# Fitting a minibinder to ribonuclease P protein component 2

How do you hold on to a surface made largely of nonpolar side chains and backbone? That is the problem at our site on archaeal ribonuclease P protein component 2. Nonpolar groups need a close fit, while any polar group we bury needs a partner to replace the water it loses.

Here is the target: MSIAPTLRPNKRYIAFKVNIEGPIKTQEAVKTILREATGFFGENTASRFGLWLTEFDEEKKQGILSCNRKYKGEAVAALTLIGSVGGSDASFQVLGVSGTIKALKRKFLKDGSNMSAL

And here is our starting minibinder: MSERELRREERKVEALIEKVAYVKKNRPEVFETVAAVAFRYIRKFARIYARETGDRREAERKRRKYERKLREVEESQ

Computed backbone of the complex, before any changes:
């Protein structure tokens, strides 16, 4: 049995920045997010979130995490609960949520250095 | 599990309760979700404590202690 297509986006995109003293690599960010979400919610539940680190800017320490629409709240909670990266104190600050990456970047990630995305 | 590892798990519970307080003030839209995670971790820790030490009475006292602390956060402004 197939599910009829919906007109609503099936994904949500979460803009975030990482507050950490030292550098953070993309691999560290993704490993931390996935490990912590699994730890907070359990493997079976977290597998439903559809978490994917779509983009991460290592210089600005900012990124875009995608998730299934149904689990937007859980994805935001997972980011908010993270307290360290690789043993260093850190926090993931949610900047905003949108149904498209274009809208997300426009509303929450726009700065003078990223002029091409307008 | 070593005694050091067990204390580390307990500190994780304590830190999570503090984070719930932060979330209530700063990210209230996810407060219920975060509080539910904290309650689950408290119960998980109590099960680990009982299993590793054999002391079910102390495990239950710790569970009630941390659940009370978390309820105090839920009831604060």
């Amino acid at each position: 049995m197939s599910i009829a297509p919906t007109l609503r986006p099936n994904k949500r995109y979460i803009a975030f920045k990482v507050n950490i003293e030292g550098p953070i690599k993309t691999q560290e960010a993704v490993k931390t997010i996935l490990r912590e979400a699994t730890g907070f919610f359990g493997e079976n539940t977290a597998s439903r979130f559809g978490l994917w680190l779509t983009e991460f800017d290592e210089e600005k320490k900012q990124g875009i995490l995608s998730c299934n629409r149904k689990y937007k709240g859980e994805a935001v909670a997972a980011l908010t609960l993270i307290g360290s990266v690789g043993g260093s104190d850190a926090s993931f600050q949610v900047l905003g949520v949108s149904g498209t990456i274009k809208a997300l970047k426009r509303k929450f990630l726009k700065d003078g250095s990223n002029m091409s995305a307008l | 599990m070593s005694e050091r590892e067990l204390r580390r798990e307990e500190r994780k519970v304590e830190a999570l309760i503090e984070k719930v307080a932060y979330v209530k003030k700063n990210r209230p839209e996810v407060f219920e979700t975060v509080a539910a995670v904290a309650f689950r971790y408290i119960r998980k820790f109590a099960r680990i404590y009982a299993r590793e030490t054999g002391d079910r009475r102390e495990a239950e006292r710790k569970r009630r202690k941390y659940e009370r602390k978390l309820r105090e956060v839920e009831e604060s402004q």

The binder's first two helices and their connecting loop cover target helix residues including F40, F41, A77 and L81, and reach V94 on a target strand. Every structure and effect on binding here comes from computation, not experiment. A script chooses the mutations, always applying them to the best design so far, the current lead.

## 1. V23N

Our model estimates that V23N greatly boosts binding. Valine, in the binder's first helix, only grazes target T80, whereas asparagine hydrogen-bonds to it. An amide plausibly suits this polar spot better than a hydrocarbon does. This design becomes the current lead.

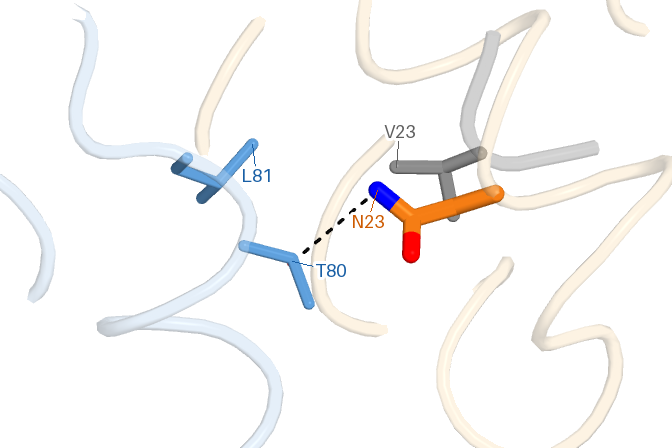
V23N beside target T80 and L81, with the old side chain gray, the new one orange and target residues blue. The close-ups each come from a single predicted structure, whose polar contacts are dashed; some don't hold up in repeat predictions, and the text doesn't count them.

## 2. L16N and K19R

Introduce L16N and K19R, and what you get is a steep decline in predicted binding. In the current lead, both first-helix residues rest against target L81. The variant cannot be placed reliably, so we can only suspect that asparagine is a poor neighbor for that leucine.

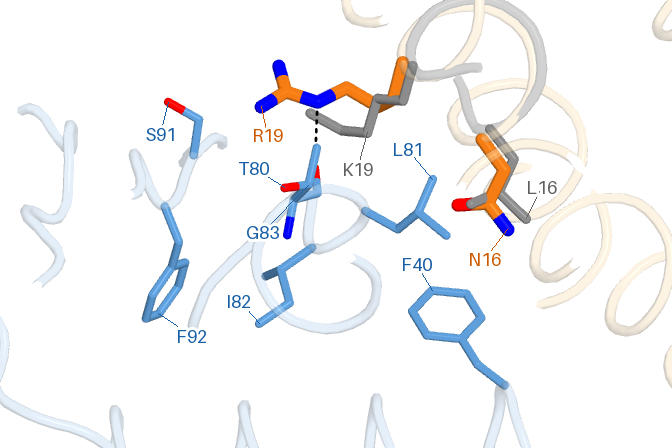
L16N and K19R near target F40, T80 and L81.

## 3. K19R

Now a note on K19R alone: predicted binding goes down. Arginine reaches the backbone of target T80 with a hydrogen bond but gives up lysine's contact with target L81, apparently a poor trade. We keep lysine.

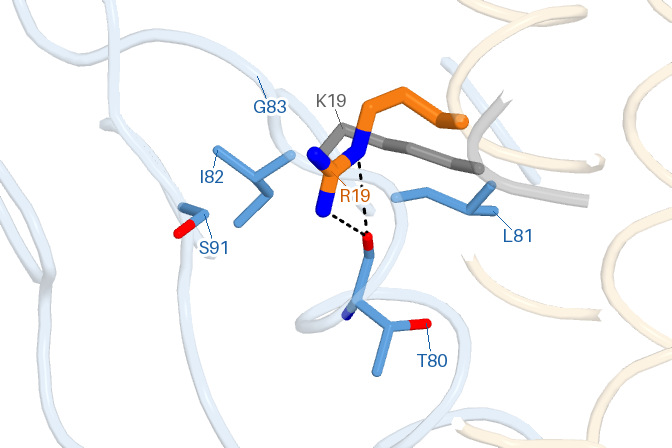
K19R near target T80, L81 and I82.

## 4. N23F and R40D

If we give the binder N23F and R40D, it is expected to bind far less strongly. Phenylalanine cannot make asparagine's hydrogen bond to target T80. In the second helix, aspartate cannot replace arginine as a donor to the backbone of target F40. Either loss could matter, but no dependable complex emerges to tell us.

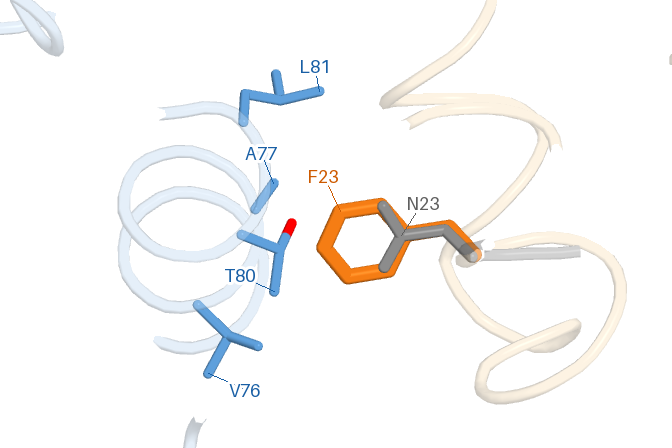
N23F laid onto the earlier design's pose, near target A77, T80 and L81.

## 5. K19R, T33I and V34S

With K19R, T33I and V34S, the predicted grip tightens. In the second helix, isoleucine keeps threonine's contacts with target F41, E74 and A77 and adds G73, where the absent side chain presumably leaves room. Serine stays against target L81 but releases A77, which binder V30 picks up.

This time binder R19 touches target L81 while bonding to the T80 backbone, so a mutation's contacts can depend on its company. We carry all three forward.

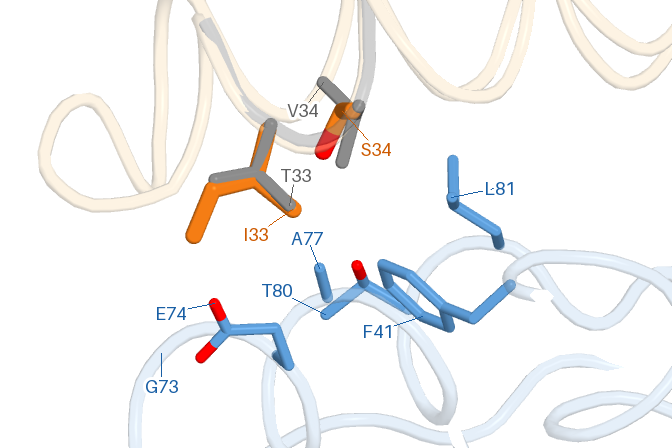
T33I and V34S facing target F41, G73, E74, A77 and L81.

## 6. R27Y and R43K

R27Y with R43K is favorable for predicted binding. In the binder's loop, tyrosine preserves arginine's contact and backbone hydrogen bond with target V94, and also leans on T80. Position 43, in the second helix, has no lasting contact either way. Tyrosine is the likelier contributor, though it is not tested alone. Both join the current lead.

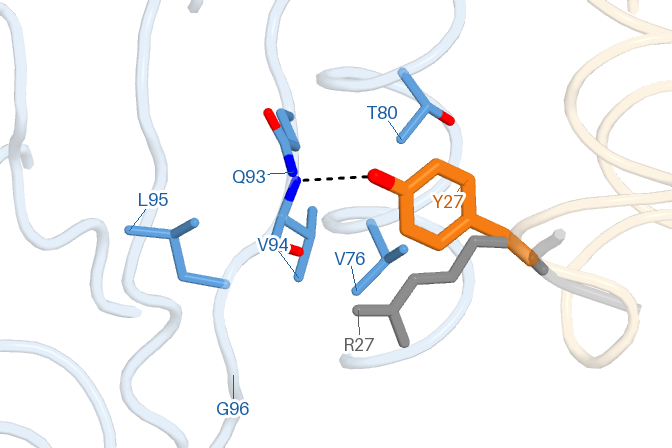
R27Y beside target T80 and V94.

## 7. R56P and A59G

Our model estimates that R56P with A59G leaves binding about unchanged. Proline and glycine tend to destabilize helices, but these third-helix positions do not engage the target before or after. The current lead stands.

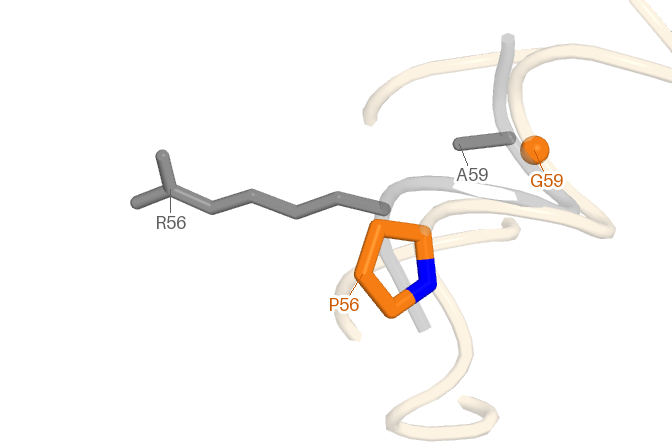
R56P and A59G, with no target residue close enough to draw.

## 8. L16W, R19K and R40K

Introduce L16W, R19K and R40K, and you get a large predicted decline, with no trustworthy pose. In the current lead, positions 16 and 19 touch target L81, and position 40 bonds to the target F40 backbone. Tryptophan may be too bulky, or lysine may lack arginine's reach; we cannot separate these possibilities.

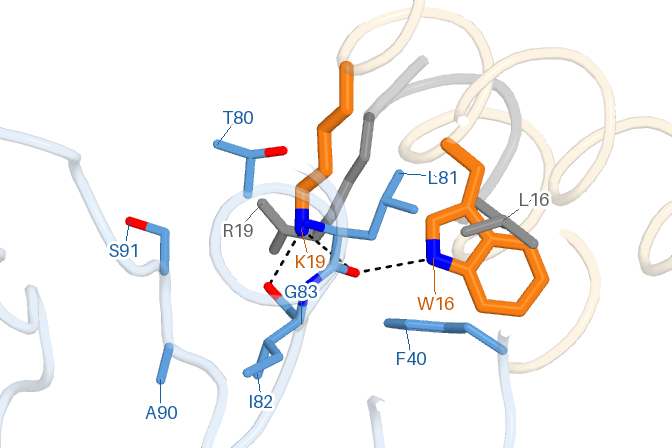
L16W and R19K near target F40, L81 and I82.

## 9. Y27F and R40H

A note on Y27F with R40H: computed binding goes down sharply. Phenylalanine still lies against target T80 and V94 but, lacking the hydroxyl, loses the bond to the V94 backbone. Histidine retains neither arginine's bond to target F40 nor its contact with F41. Losing both attachments probably explains the drop.

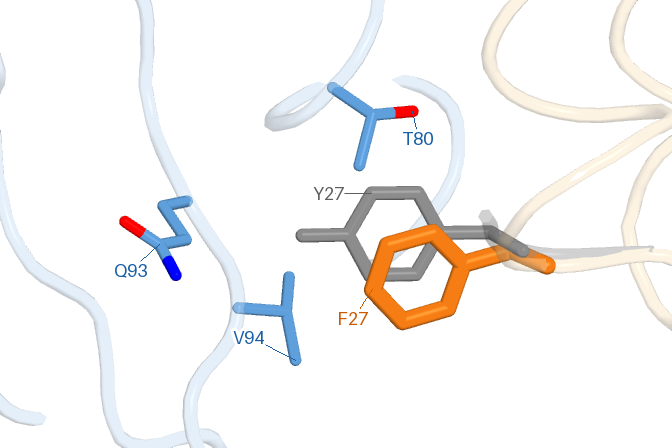
Y27F beside target T80, Q93 and V94.

## 10. R19L and R40A

If we make R19L and R40A, the binder is predicted to hold far more weakly, and its placement becomes uncertain. Leucine could in principle cover target L81 as arginine does, but alanine's methyl cannot bond to the target F40 backbone. Suspicion again falls on position 40, without isolating it.

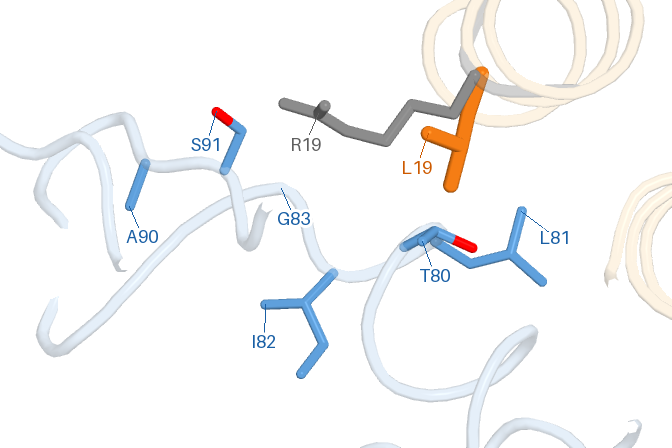
R19L laid onto the earlier design's pose, near target L81 and I82.

## 11. N23K and Y41D

The modelled grip of the N23K and Y41D variant loosens greatly. We replace the asparagine bonded to target T80, and the second-helix ring covering target G39 and F40. Burying charges there may be costly, but without a credible pose the new contacts are unknown.

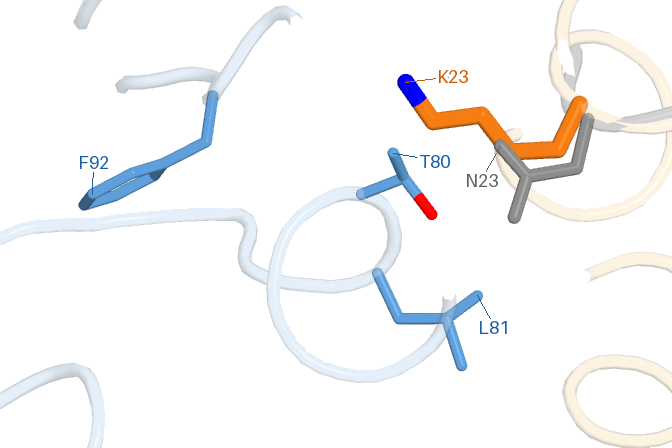
N23K laid onto the earlier design's pose, near target T80 and L81.

## 12. I33T

I33T is unfavorable for predicted binding. Threonine still meets target F41, E74 and A77 but no longer reaches G73. This single reversal isolates a benefit from isoleucine, probably because its larger, nonpolar side chain fills the space better. Isoleucine stays.

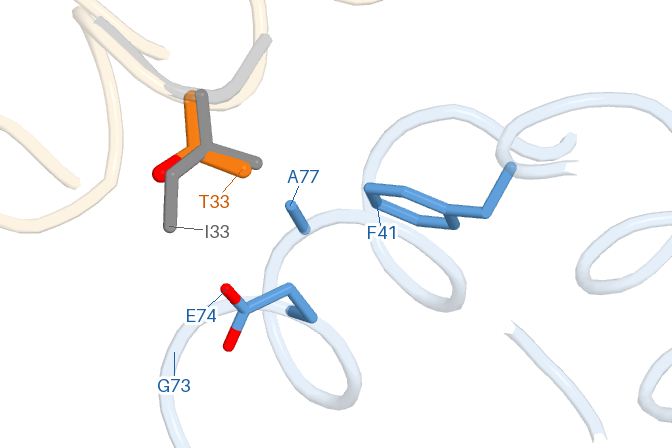
I33T facing target F41, G73, E74 and A77.

## 13. R19K and Y27F

Our model estimates that R19K with Y27F diminishes binding. Lysine keeps contact with target L81 and gains a hydrogen bond to the I82 backbone. Phenylalanine keeps its packing but again forfeits the bond to target V94. The gain seemingly fails to cover the loss.

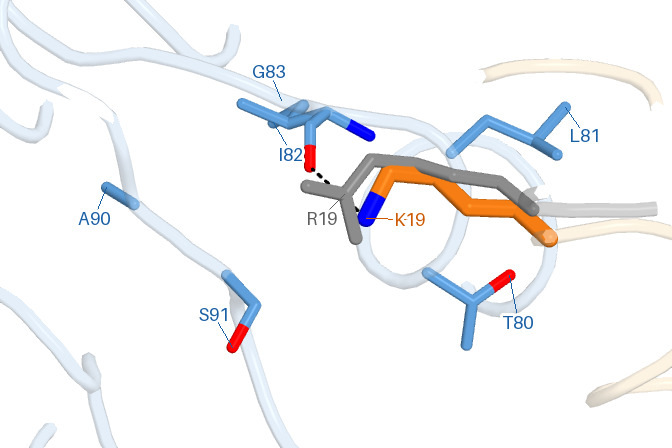
R19K beside target L81 and I82.

## 14. N23V, Y27K and V37A

Introduce N23V, Y27K and V37A, and you get essentially no shift in predicted binding. Valine touches target T80 and lysine touches V94, both without the former hydrogen bonds. Alanine, in the second helix, keeps target F40 and F41 but loses L81. Binder R40 also loses its backbone bond.

Why no penalty? Perhaps new contacts compensate: binder K12 forms a salt bridge with target E36, and binder Y22 meets target T80. We retain the current lead.

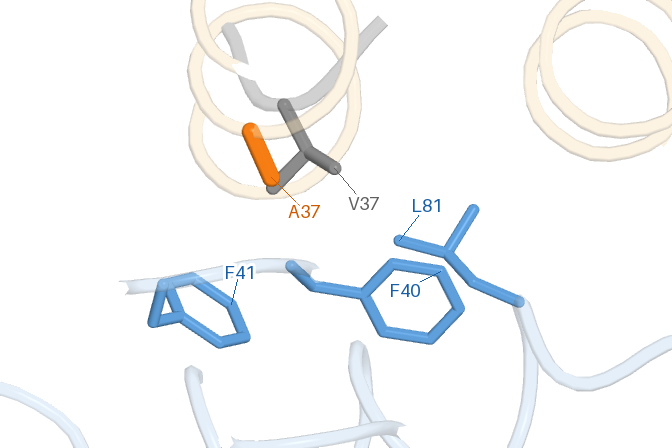
V37A among target F40, F41 and L81.

## 15. R19Q, Y27D and I33T

A note on R19Q, Y27D and I33T: predicted binding falls a long way, and the binder shifts. Glutamine leaves target L81 for V76 and T80, hydrogen-bonding to the latter. Aspartate exchanges target T80 and V94 for a salt bridge with K72, and threonine loses target F41 and A77.

Binder R8 gains a salt bridge to target D89, but binder N23 loses its bond to target T80. The new charge pairs apparently cannot repay the disrupted fit.

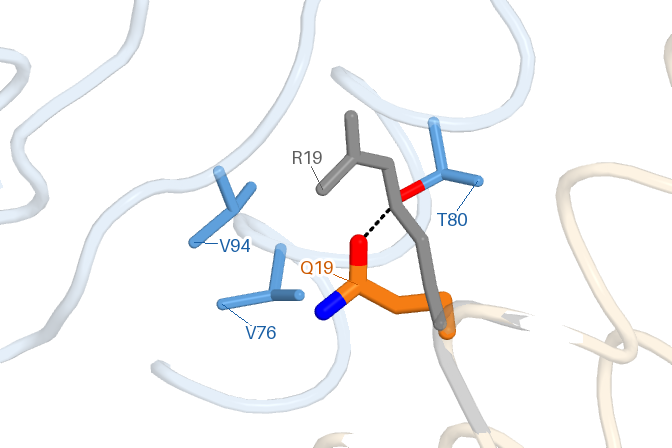
R19Q near target V76, T80 and V94, with the old binder laid onto the new pose.

## 16. V30P and I33M

If we make V30P and I33M, expected binding is much weaker. Proline, in the loop, keeps target V76 and A77 but loses G73. Methionine keeps target G73 and E74 but loses F41 and A77. Both are nonpolar, which suggests that shape matters here too.

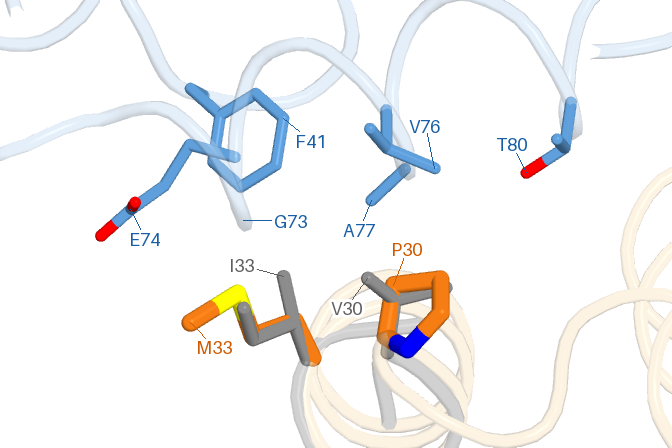
V30P and I33M near target F41, G73, V76 and A77.

## 17. E18R and Y22N

With E18R and Y22N, the predicted grip tightens. Neither first-helix position holds a consistent contact with the target before or after, so the contacts do not explain this gain. We keep both.

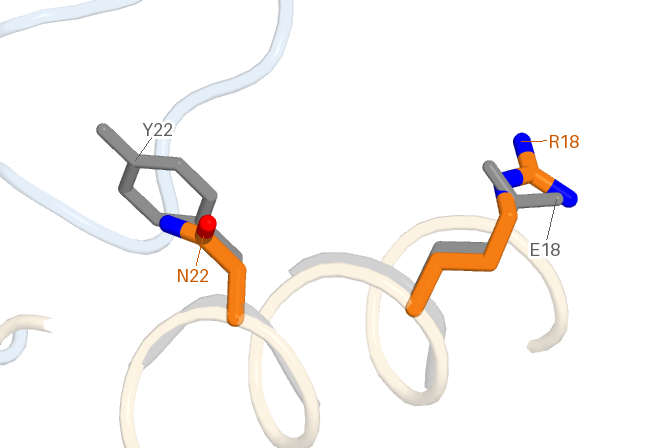
E18R and Y22N, with no target residue close enough to draw.

## What this target asks of a binder

Design 17 is our best overall, with far better predicted binding than the start and a confidently modelled interface. It carries E18R, K19R, Y22N, V23N, R27Y, T33I, V34S and R43K.

Here is its sequence: MSERELRREERKVEALIRRVANNKKNYPEVFEISAAVAFRYIKKFARIYARETGDRREAERKRRKYERKLREVEESQ

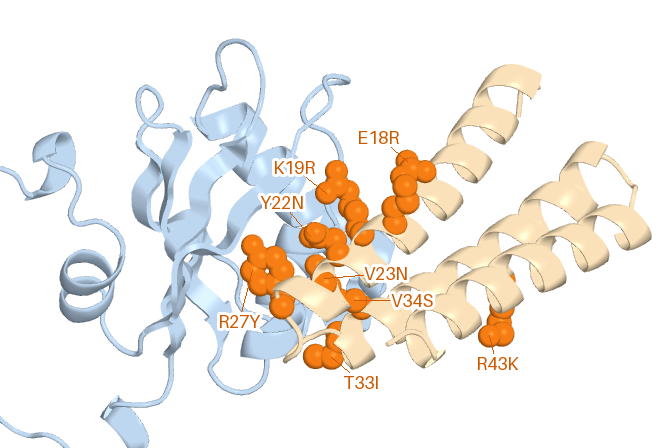
The final complex, with the target pale blue, the binder pale orange and side chains that differ from the start as orange spheres.

The predictions favor a closely fitted, mostly nonpolar center. Binder V30 and I33 cover the target around G73 and A77, binder L16, R19, S34 and V37 surround target L81, and binder Y41 lays its ring over target G39 and F40.

Around that center, they favor hydrogen-bonding side chains: binder N23 to target T80, and binder R19, Y27 and R40 to the target backbone at I82, V94 and F40, respectively. The cleanest evidence supports N23 and I33, each isolated by a single mutation; arginine at 19 depends on context.

They argue against trading central packing for salt bridges, or dropping the hydroxyl of binder Y27. Every design replacing binder L16, V30, R40 or Y41 also fares far worse, though always alongside other mutations, so treat those positions with caution.